Client: The target is Elongation factor 1-beta from the TACK group, possibly a single domain of it: MKDLSVIIMGKMVIRYKIFPIDININLQTIYDEIKQKLAGLAEVGQFKTEPIAFGLSALILDIRVDDNVDIDSIESTIKESKNVSELEVIASTKV

The starting minibinder is: SSLSPEGQEEFFEQALEQLFEEAKKTPGSSEDEEAVENLKTEFKREVEGARNEEDFRRVAKKFFRELIRLARRIQRSLQ

Here is the predicted structure of the unmutated complex.
């Protein structure tokens, strides 16, 4: 009988661009909320931003998760923030 | 802290005005100008129908998403 407890698990790194709901939203606040909500589900990279338009910047968020984690759950968690208007996947890579 | 509903509405008005001016610069741009005007009209209508702050915030999230998508489309057309 094979030992099913030994599963080789890969990880994914996903880079998200996260857009606030208005110009006055502090992106650090969004980052801290997401990092807290994802604790135990995913490893969240350092705080990064990128200019977009209208004097706004987007939050750039690197997420490291095990392959077996439901990505839709991660994205739903991010979208639940009242300060987030949209989420965009920039890149994803297995590691 | 978030903007008040009035502040968010003013932001959308100013952003849409900026997008309209950018749309004018695209070749064959009447479709982009119309898209900006349609978004403005729909935003105003849904804001008027919002019954409370929760309703307004749902509307604001929807239209901010559409605003950003339209801005990216117009900016790609300018390249």
């Amino acid at each position: 009988m094979k030992d099913l407890s030994v599963i080789i698990m890969g990880k994914m790194v996903i880079r998200y661009k996260i857009f606030p709901i208005d110009i006055n939203i502090n992106l650090q606040t969004i980052y801290d909320e997401i990092k807290q909500k994802l604790a135990g589900l995913a490893e969240v990279g350092q705080f990064k931003t990128e200019p977009i338009a209208f004097g706004l910047s987007a939050l750039i968020l690197d997420i490291r998760v095990d392959d077996n984690v439901d990505i839709d759950s991660i994205e739903s968690t991010i979208k639940e923030s009242k300060n987030v208007s949209e989420l965009e996947v920039i890149a994803s890579t297995k590691v | 802290s978030s903007l008040s509903p009035e502040g968010q509405e003013e932001f959308f008005e100013q952003a849409l005005e900026q997008l309209f001016e950018e749309a004018k610069k695209t070749p064959g741009s009447s479709e982009d100008e119309e898209a900006v005007e349609n978004l403005k009209t729909e935003f105003k209508r849904e804001v008027e129908g919002a019954r409370n702050e929760e309703d307004f915030r749902r509307v604001a999230k929807k239209f901010f998403r559409e605003l950003i998508r339209l801005a990216r489309r117009i900016q790609r057309s300018l390249q």

Consultant: Every structure and outcome here is a computed prediction, not an assay measurement.

Client: What does K61R do, in the binder's third helix?

Consultant: The modelled interface improves, so this candidate becomes the current lead. Lysine lies against the target's I21, while arginine also reaches D22. Its longer, positively charged side chain probably suits that acidic loop residue.

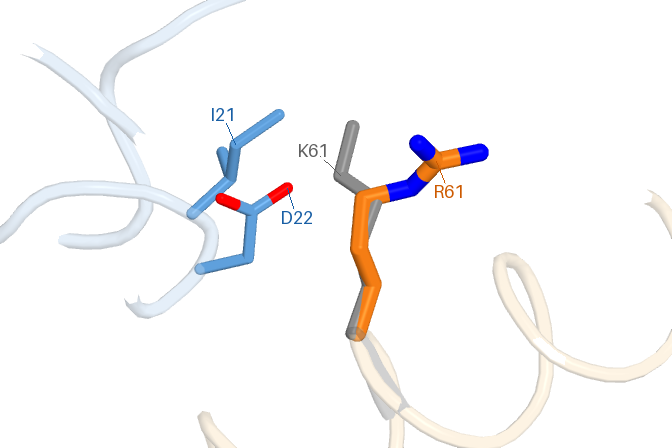
K61R beside target I21 and D22, with the old side chain gray, the new one orange and target residues blue. Throughout, dashed lines are the polar contacts of just the one model drawn; the text counts only contacts that most of the models share.

Client: Keeping R61, what about A15F in the first helix?

Consultant: The modelled interface deteriorates sharply. Alanine sits against the target's F54, and with phenylalanine the binder cannot be placed reliably. There may be too little room for a ring.

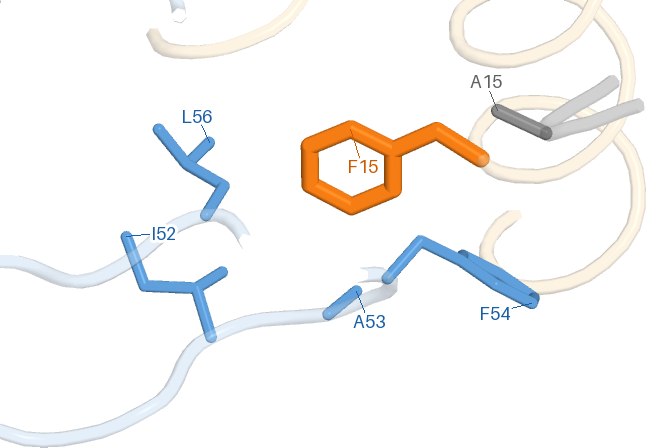
A15F with target I52, A53, F54 and L56.

Client: And L67F, in the third helix?

Consultant: That candidate is less likely to bind, by the model. Leucine also rests on the target's F54, whereas phenylalanine leaves the pose uncertain. Both are hydrophobic, so shape or size is the likelier problem.

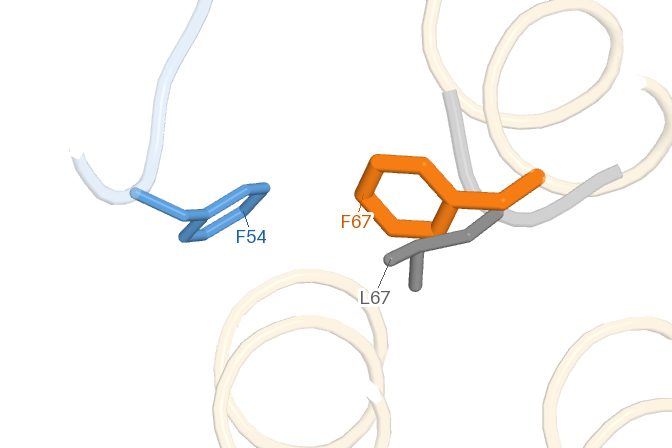
L67F with target F54.

Client: How does F64I fare, a turn earlier?

Consultant: The modelled interface deteriorates. Phenylalanine spans the target's P20, I21, D22, I23 and L56, and isoleucine gives no dependable pose. A smaller, branched side chain probably cannot cover that broad patch.

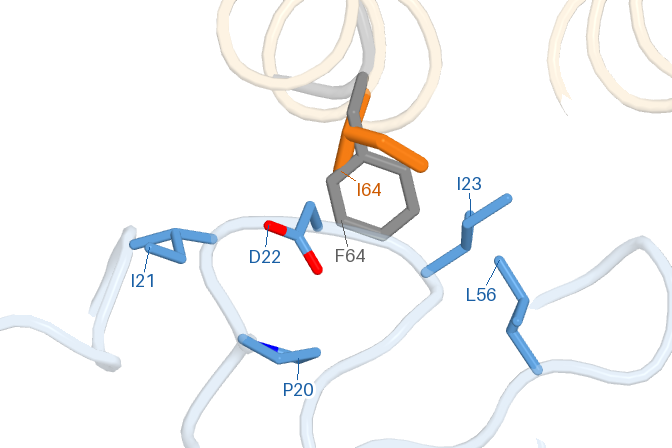
F64I with target P20, I21, D22, I23 and L56.

Client: What happens with R72L, farther along that helix?

Consultant: Binding becomes less likely, by the model. Arginine lies on the target's F19 and forms a salt bridge with its E88. Leucine keeps the packing but cannot pair with the charge, and the binder's I68 also loses touch with target I52.

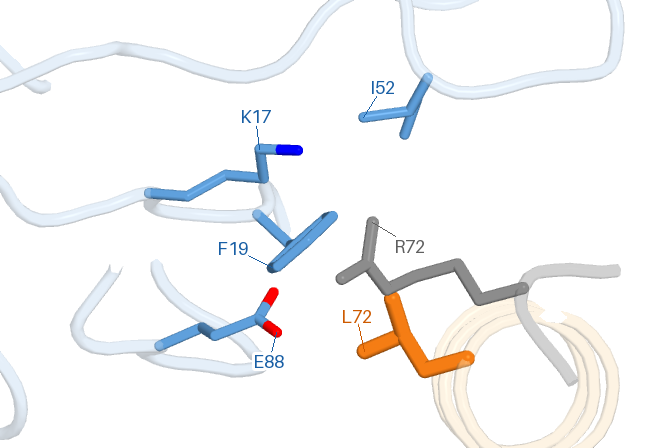
R72L with target K17, F19, I52 and E88.

Client: And R72F at the same position?

Consultant: Here too the modelled interface deteriorates, this time without a trustworthy pose. A ring could in principle lie on the target's F19, but it offers E88 no positive charge. Both replacements suggest that the salt bridge matters.

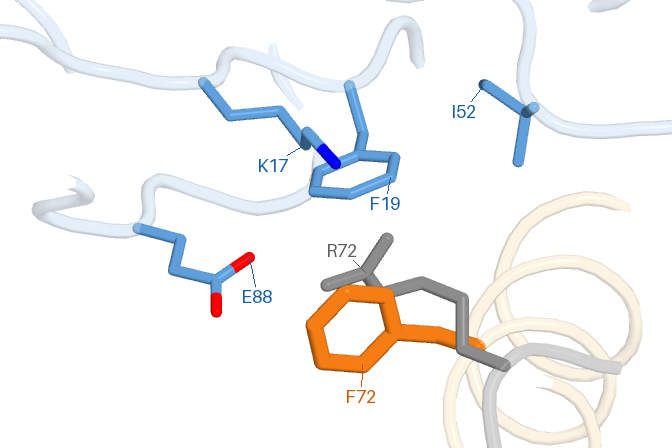
R72F with target K17, F19, I52 and E88.

Client: What about L3A, in the binder's opening loop?

Consultant: By the model, it is less likely to bind. The backbone hydrogen bond to the target's N24 survives, but alanine gives up leucine's packing on I23. Binder residues R61, F64 and I68 also lose contact with target D22, P20 and F19, respectively, so the leucine may steady this pose.

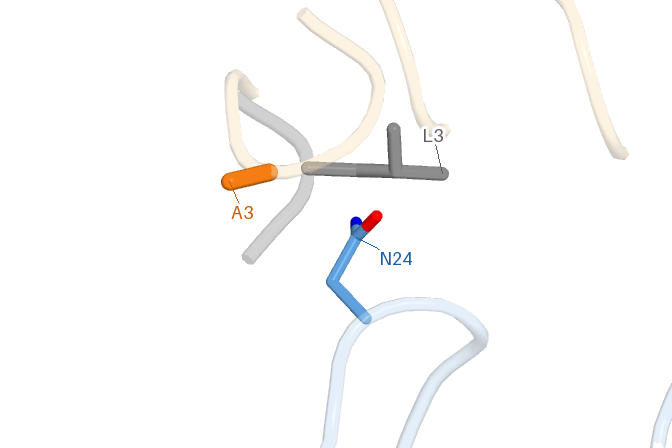
L3A with target N24.

Client: How does L19G turn out, in the first helix?

Consultant: The modelled interface deteriorates. Leucine presses against the target's F54, and with glycine no convincing pose emerges. Glycine removes the hydrophobic side chain and tends to loosen helices, and either effect could contribute.

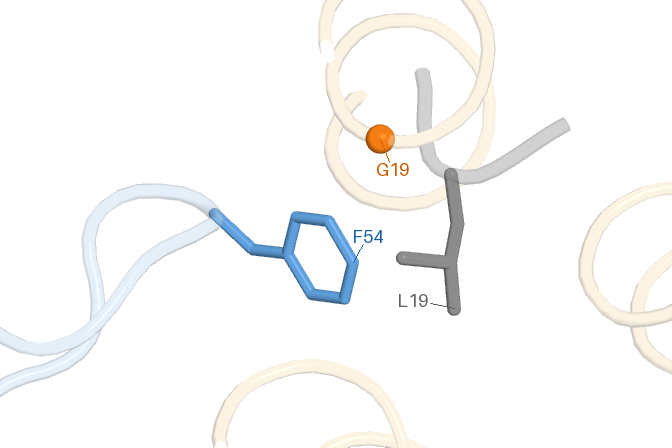
L19G with target F54.

Client: What does F64Q do?

Consultant: It makes the binder far less likely to bind, by the model. The ring that covers the target's P20 through I23 and L56 gives way to a polar amide, and the placement becomes unreliable. Since isoleucine costs less, both hydrophobic character and breadth appear to count here.

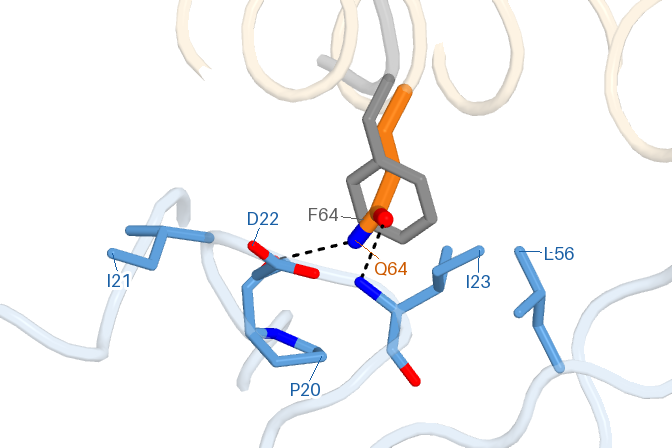
F64Q with target P20, I21, D22, I23 and L56.

Client: And I68L, in the third helix?

Consultant: The modelled interface improves, and this candidate, carrying R61 and L68, becomes the current lead. Isoleucine touches the target's F19 and I52, while leucine keeps only I52, so the contacts do not explain the gain. Leucine's greater preference for helices might help.

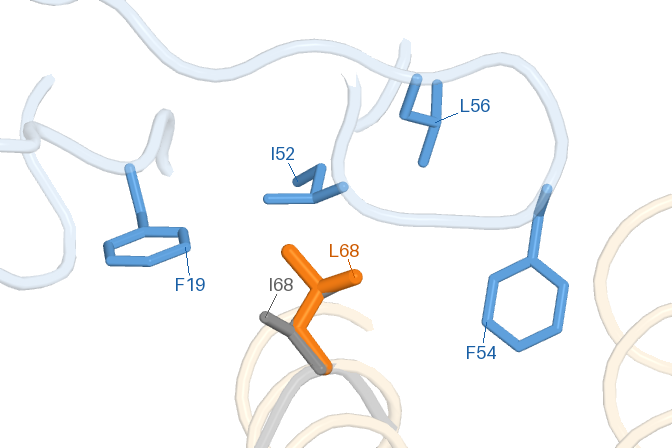
I68L with target F19, I52, F54 and L56.

Client: Next door, what about L67M?

Consultant: The model makes this one less likely to bind. Methionine meets the target's F54 just as leucine does, leaving no obvious cause. With phenylalanine also faring worse, leucine's compact shape may simply fit this pose best.

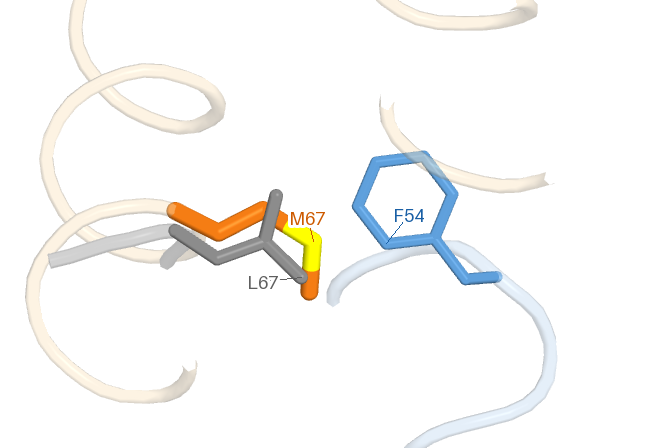
L67M with target F54.

Client: What comes of A15K?

Consultant: The modelled interface deteriorates markedly. Replacing the methyl group beside the target's F54 with a long, charged chain leaves the binder without a reliable placement. Lysine and phenylalanine differ chemically but are both much larger than alanine, which points to crowding.

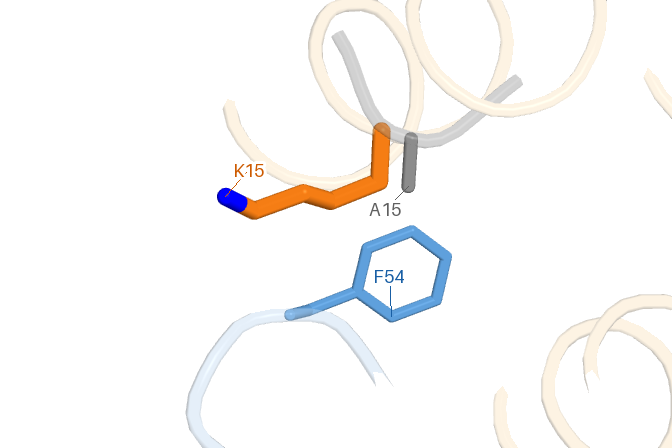
A15K with target F54.

Client: And G28K, in the loop after the first helix?

Consultant: This candidate is far more likely to bind, by the model, and becomes the current lead, retaining R61 and L68. Neither glycine nor lysine touches the target steadily, but the pose shifts. The binder's F12 gains target N24, and its A15 and L16 gain target I23. Meanwhile, binder Q8 and F11 leave I23, and L3 loses its hydrogen bond to N24. The effect seems indirect, perhaps because replacing a flexible glycine changes the loop's preferred shape.

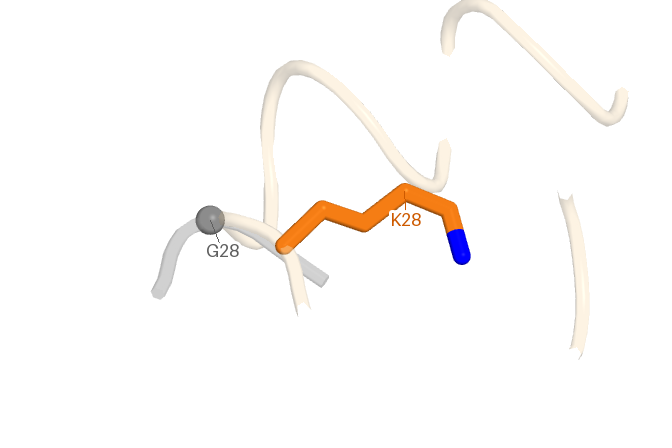
G28K, with no target residue close enough to draw.

Client: How about A60V, in the third helix?

Consultant: The modelled interface deteriorates. Neither residue makes steady contact with the target, yet the pose shifts back: binder L3, Q8 and F11 regain their earlier contacts, while F12, A15 and L16 lose their new ones. Valine's branching may disturb how the binder's helices sit together.

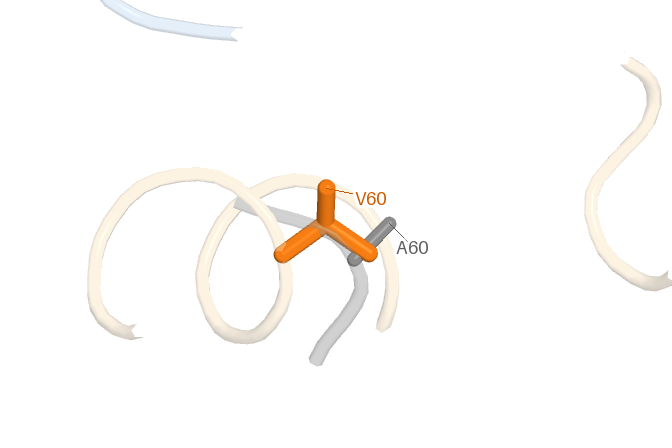
A60V, with no target residue near enough to show.

Client: What does E22A do, in the first helix?

Consultant: Binding is less likely, by the model. Glutamate lies against the target's F54, which alanine does not steadily reach. The pose shifts too, with binder L3 and Q8 returning to target I23 as F12 and A15 leave it. Glutamate's length may help hold the current lead's arrangement.

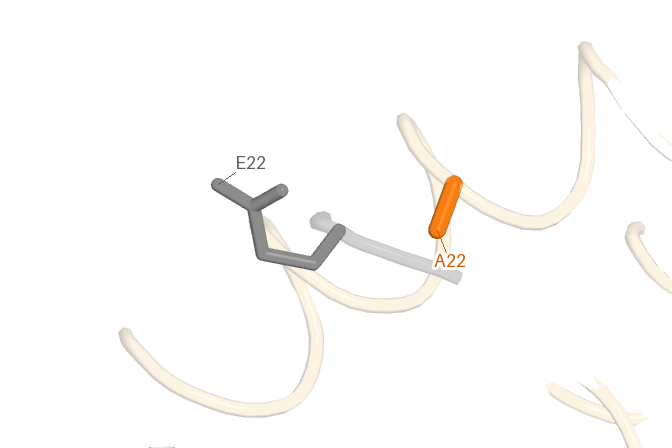
E22A, with no target residue within drawing range.

Client: And T26V, in the loop that follows?

Consultant: The modelled interface deteriorates. Both side chains touch the target's F54, so the contacts give no explanation. They are similar in shape, which suggests that threonine's hydroxyl is useful, possibly for the loop's structure.

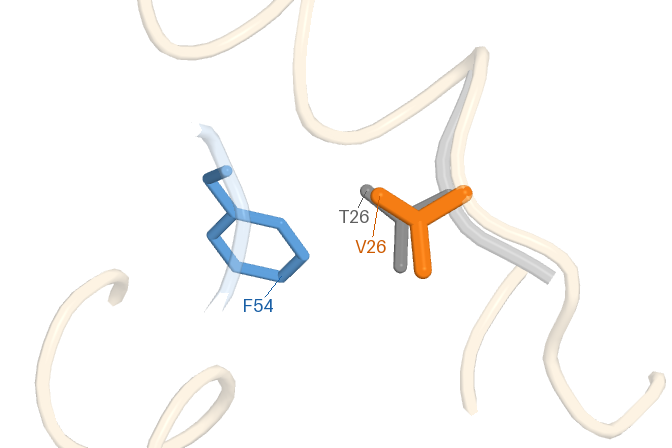
T26V with target F54.

Client: What about A35T, in the second helix?

Consultant: The modelled interface is essentially unchanged, and the current lead stays. Neither residue has a steady target contact. The binder's F11 picks up target N24, without apparent benefit.

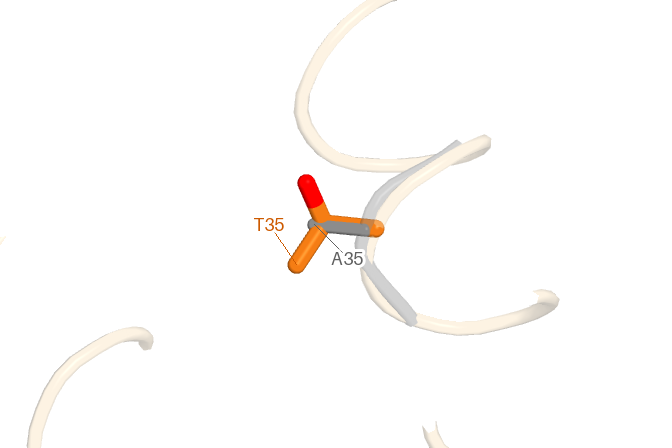
A35T, with no target residue nearby to display.

Client: How does A23K fare, in the first helix?

Consultant: By the model, it is much less likely to bind. Alanine sits against the target's F54, and with lysine no credible pose is found. A long, charged side chain probably fits poorly so close to that ring.

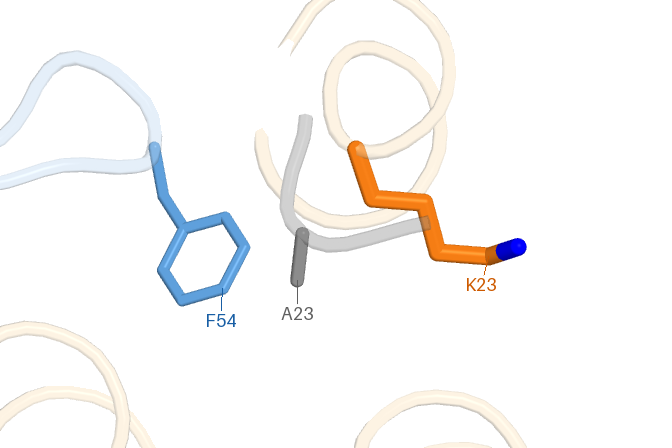
A23K with target F54.

Client: Which design is best overall?

Consultant: The one combining K61R, I68L and G28K, which is far more likely to bind than the start, by the model, and has a confidently predicted interface: SSLSPEGQEEFFEQALEQLFEEAKKTPKSSEDEEAVENLKTEFKREVEGARNEEDFRRVARKFFRELLRLARRIQRSLQ

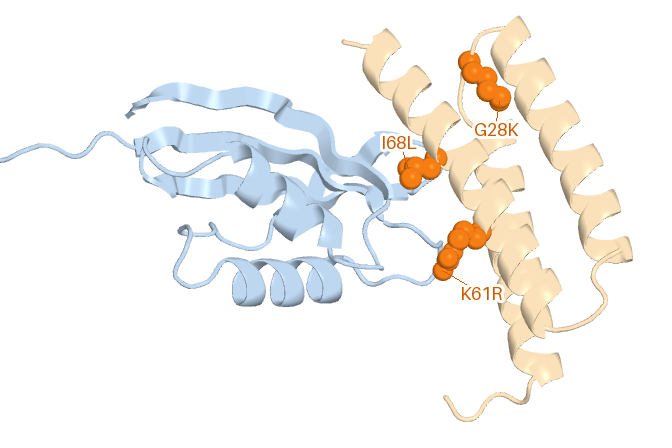
The whole final complex, with the target pale blue, the binder pale orange and side chains that differ from the start as orange spheres.

Client: What does this target want from a binder?

Consultant: The predictions favor a close, largely hydrophobic fit around the target's F54, supplied by binder L19, E22, A23, T26, L70, A71 and I74. The target's I23 is covered by binder F12, A15, L16 and L19. Position 64 favors a broad aromatic ring across the target's P20 through I23 and L56, and position 68 favors leucine, which rests on target F19 in the final pose.

Around that core, the predictions favor arginines facing acidic residues: binder R61 pairs with target D22, R72 with E86 and E88, and R76 with E88. Binder Q75 adds hydrogen bonds to target K17, E50 and the backbone of P51, though it and several other contacting positions are untested. Away from the interface, lysine is preferred to glycine at 28, and alanine to valine at 60.

The mutations to avoid, by the model, are those that put long or bulky side chains at binder positions 15 or 23, trim L19 or E22, exchange T26 for valine, give up the ring at 64 or remove the charge at 72. Leucine is also favored at 3 and 67, although that evidence predates the shift in pose.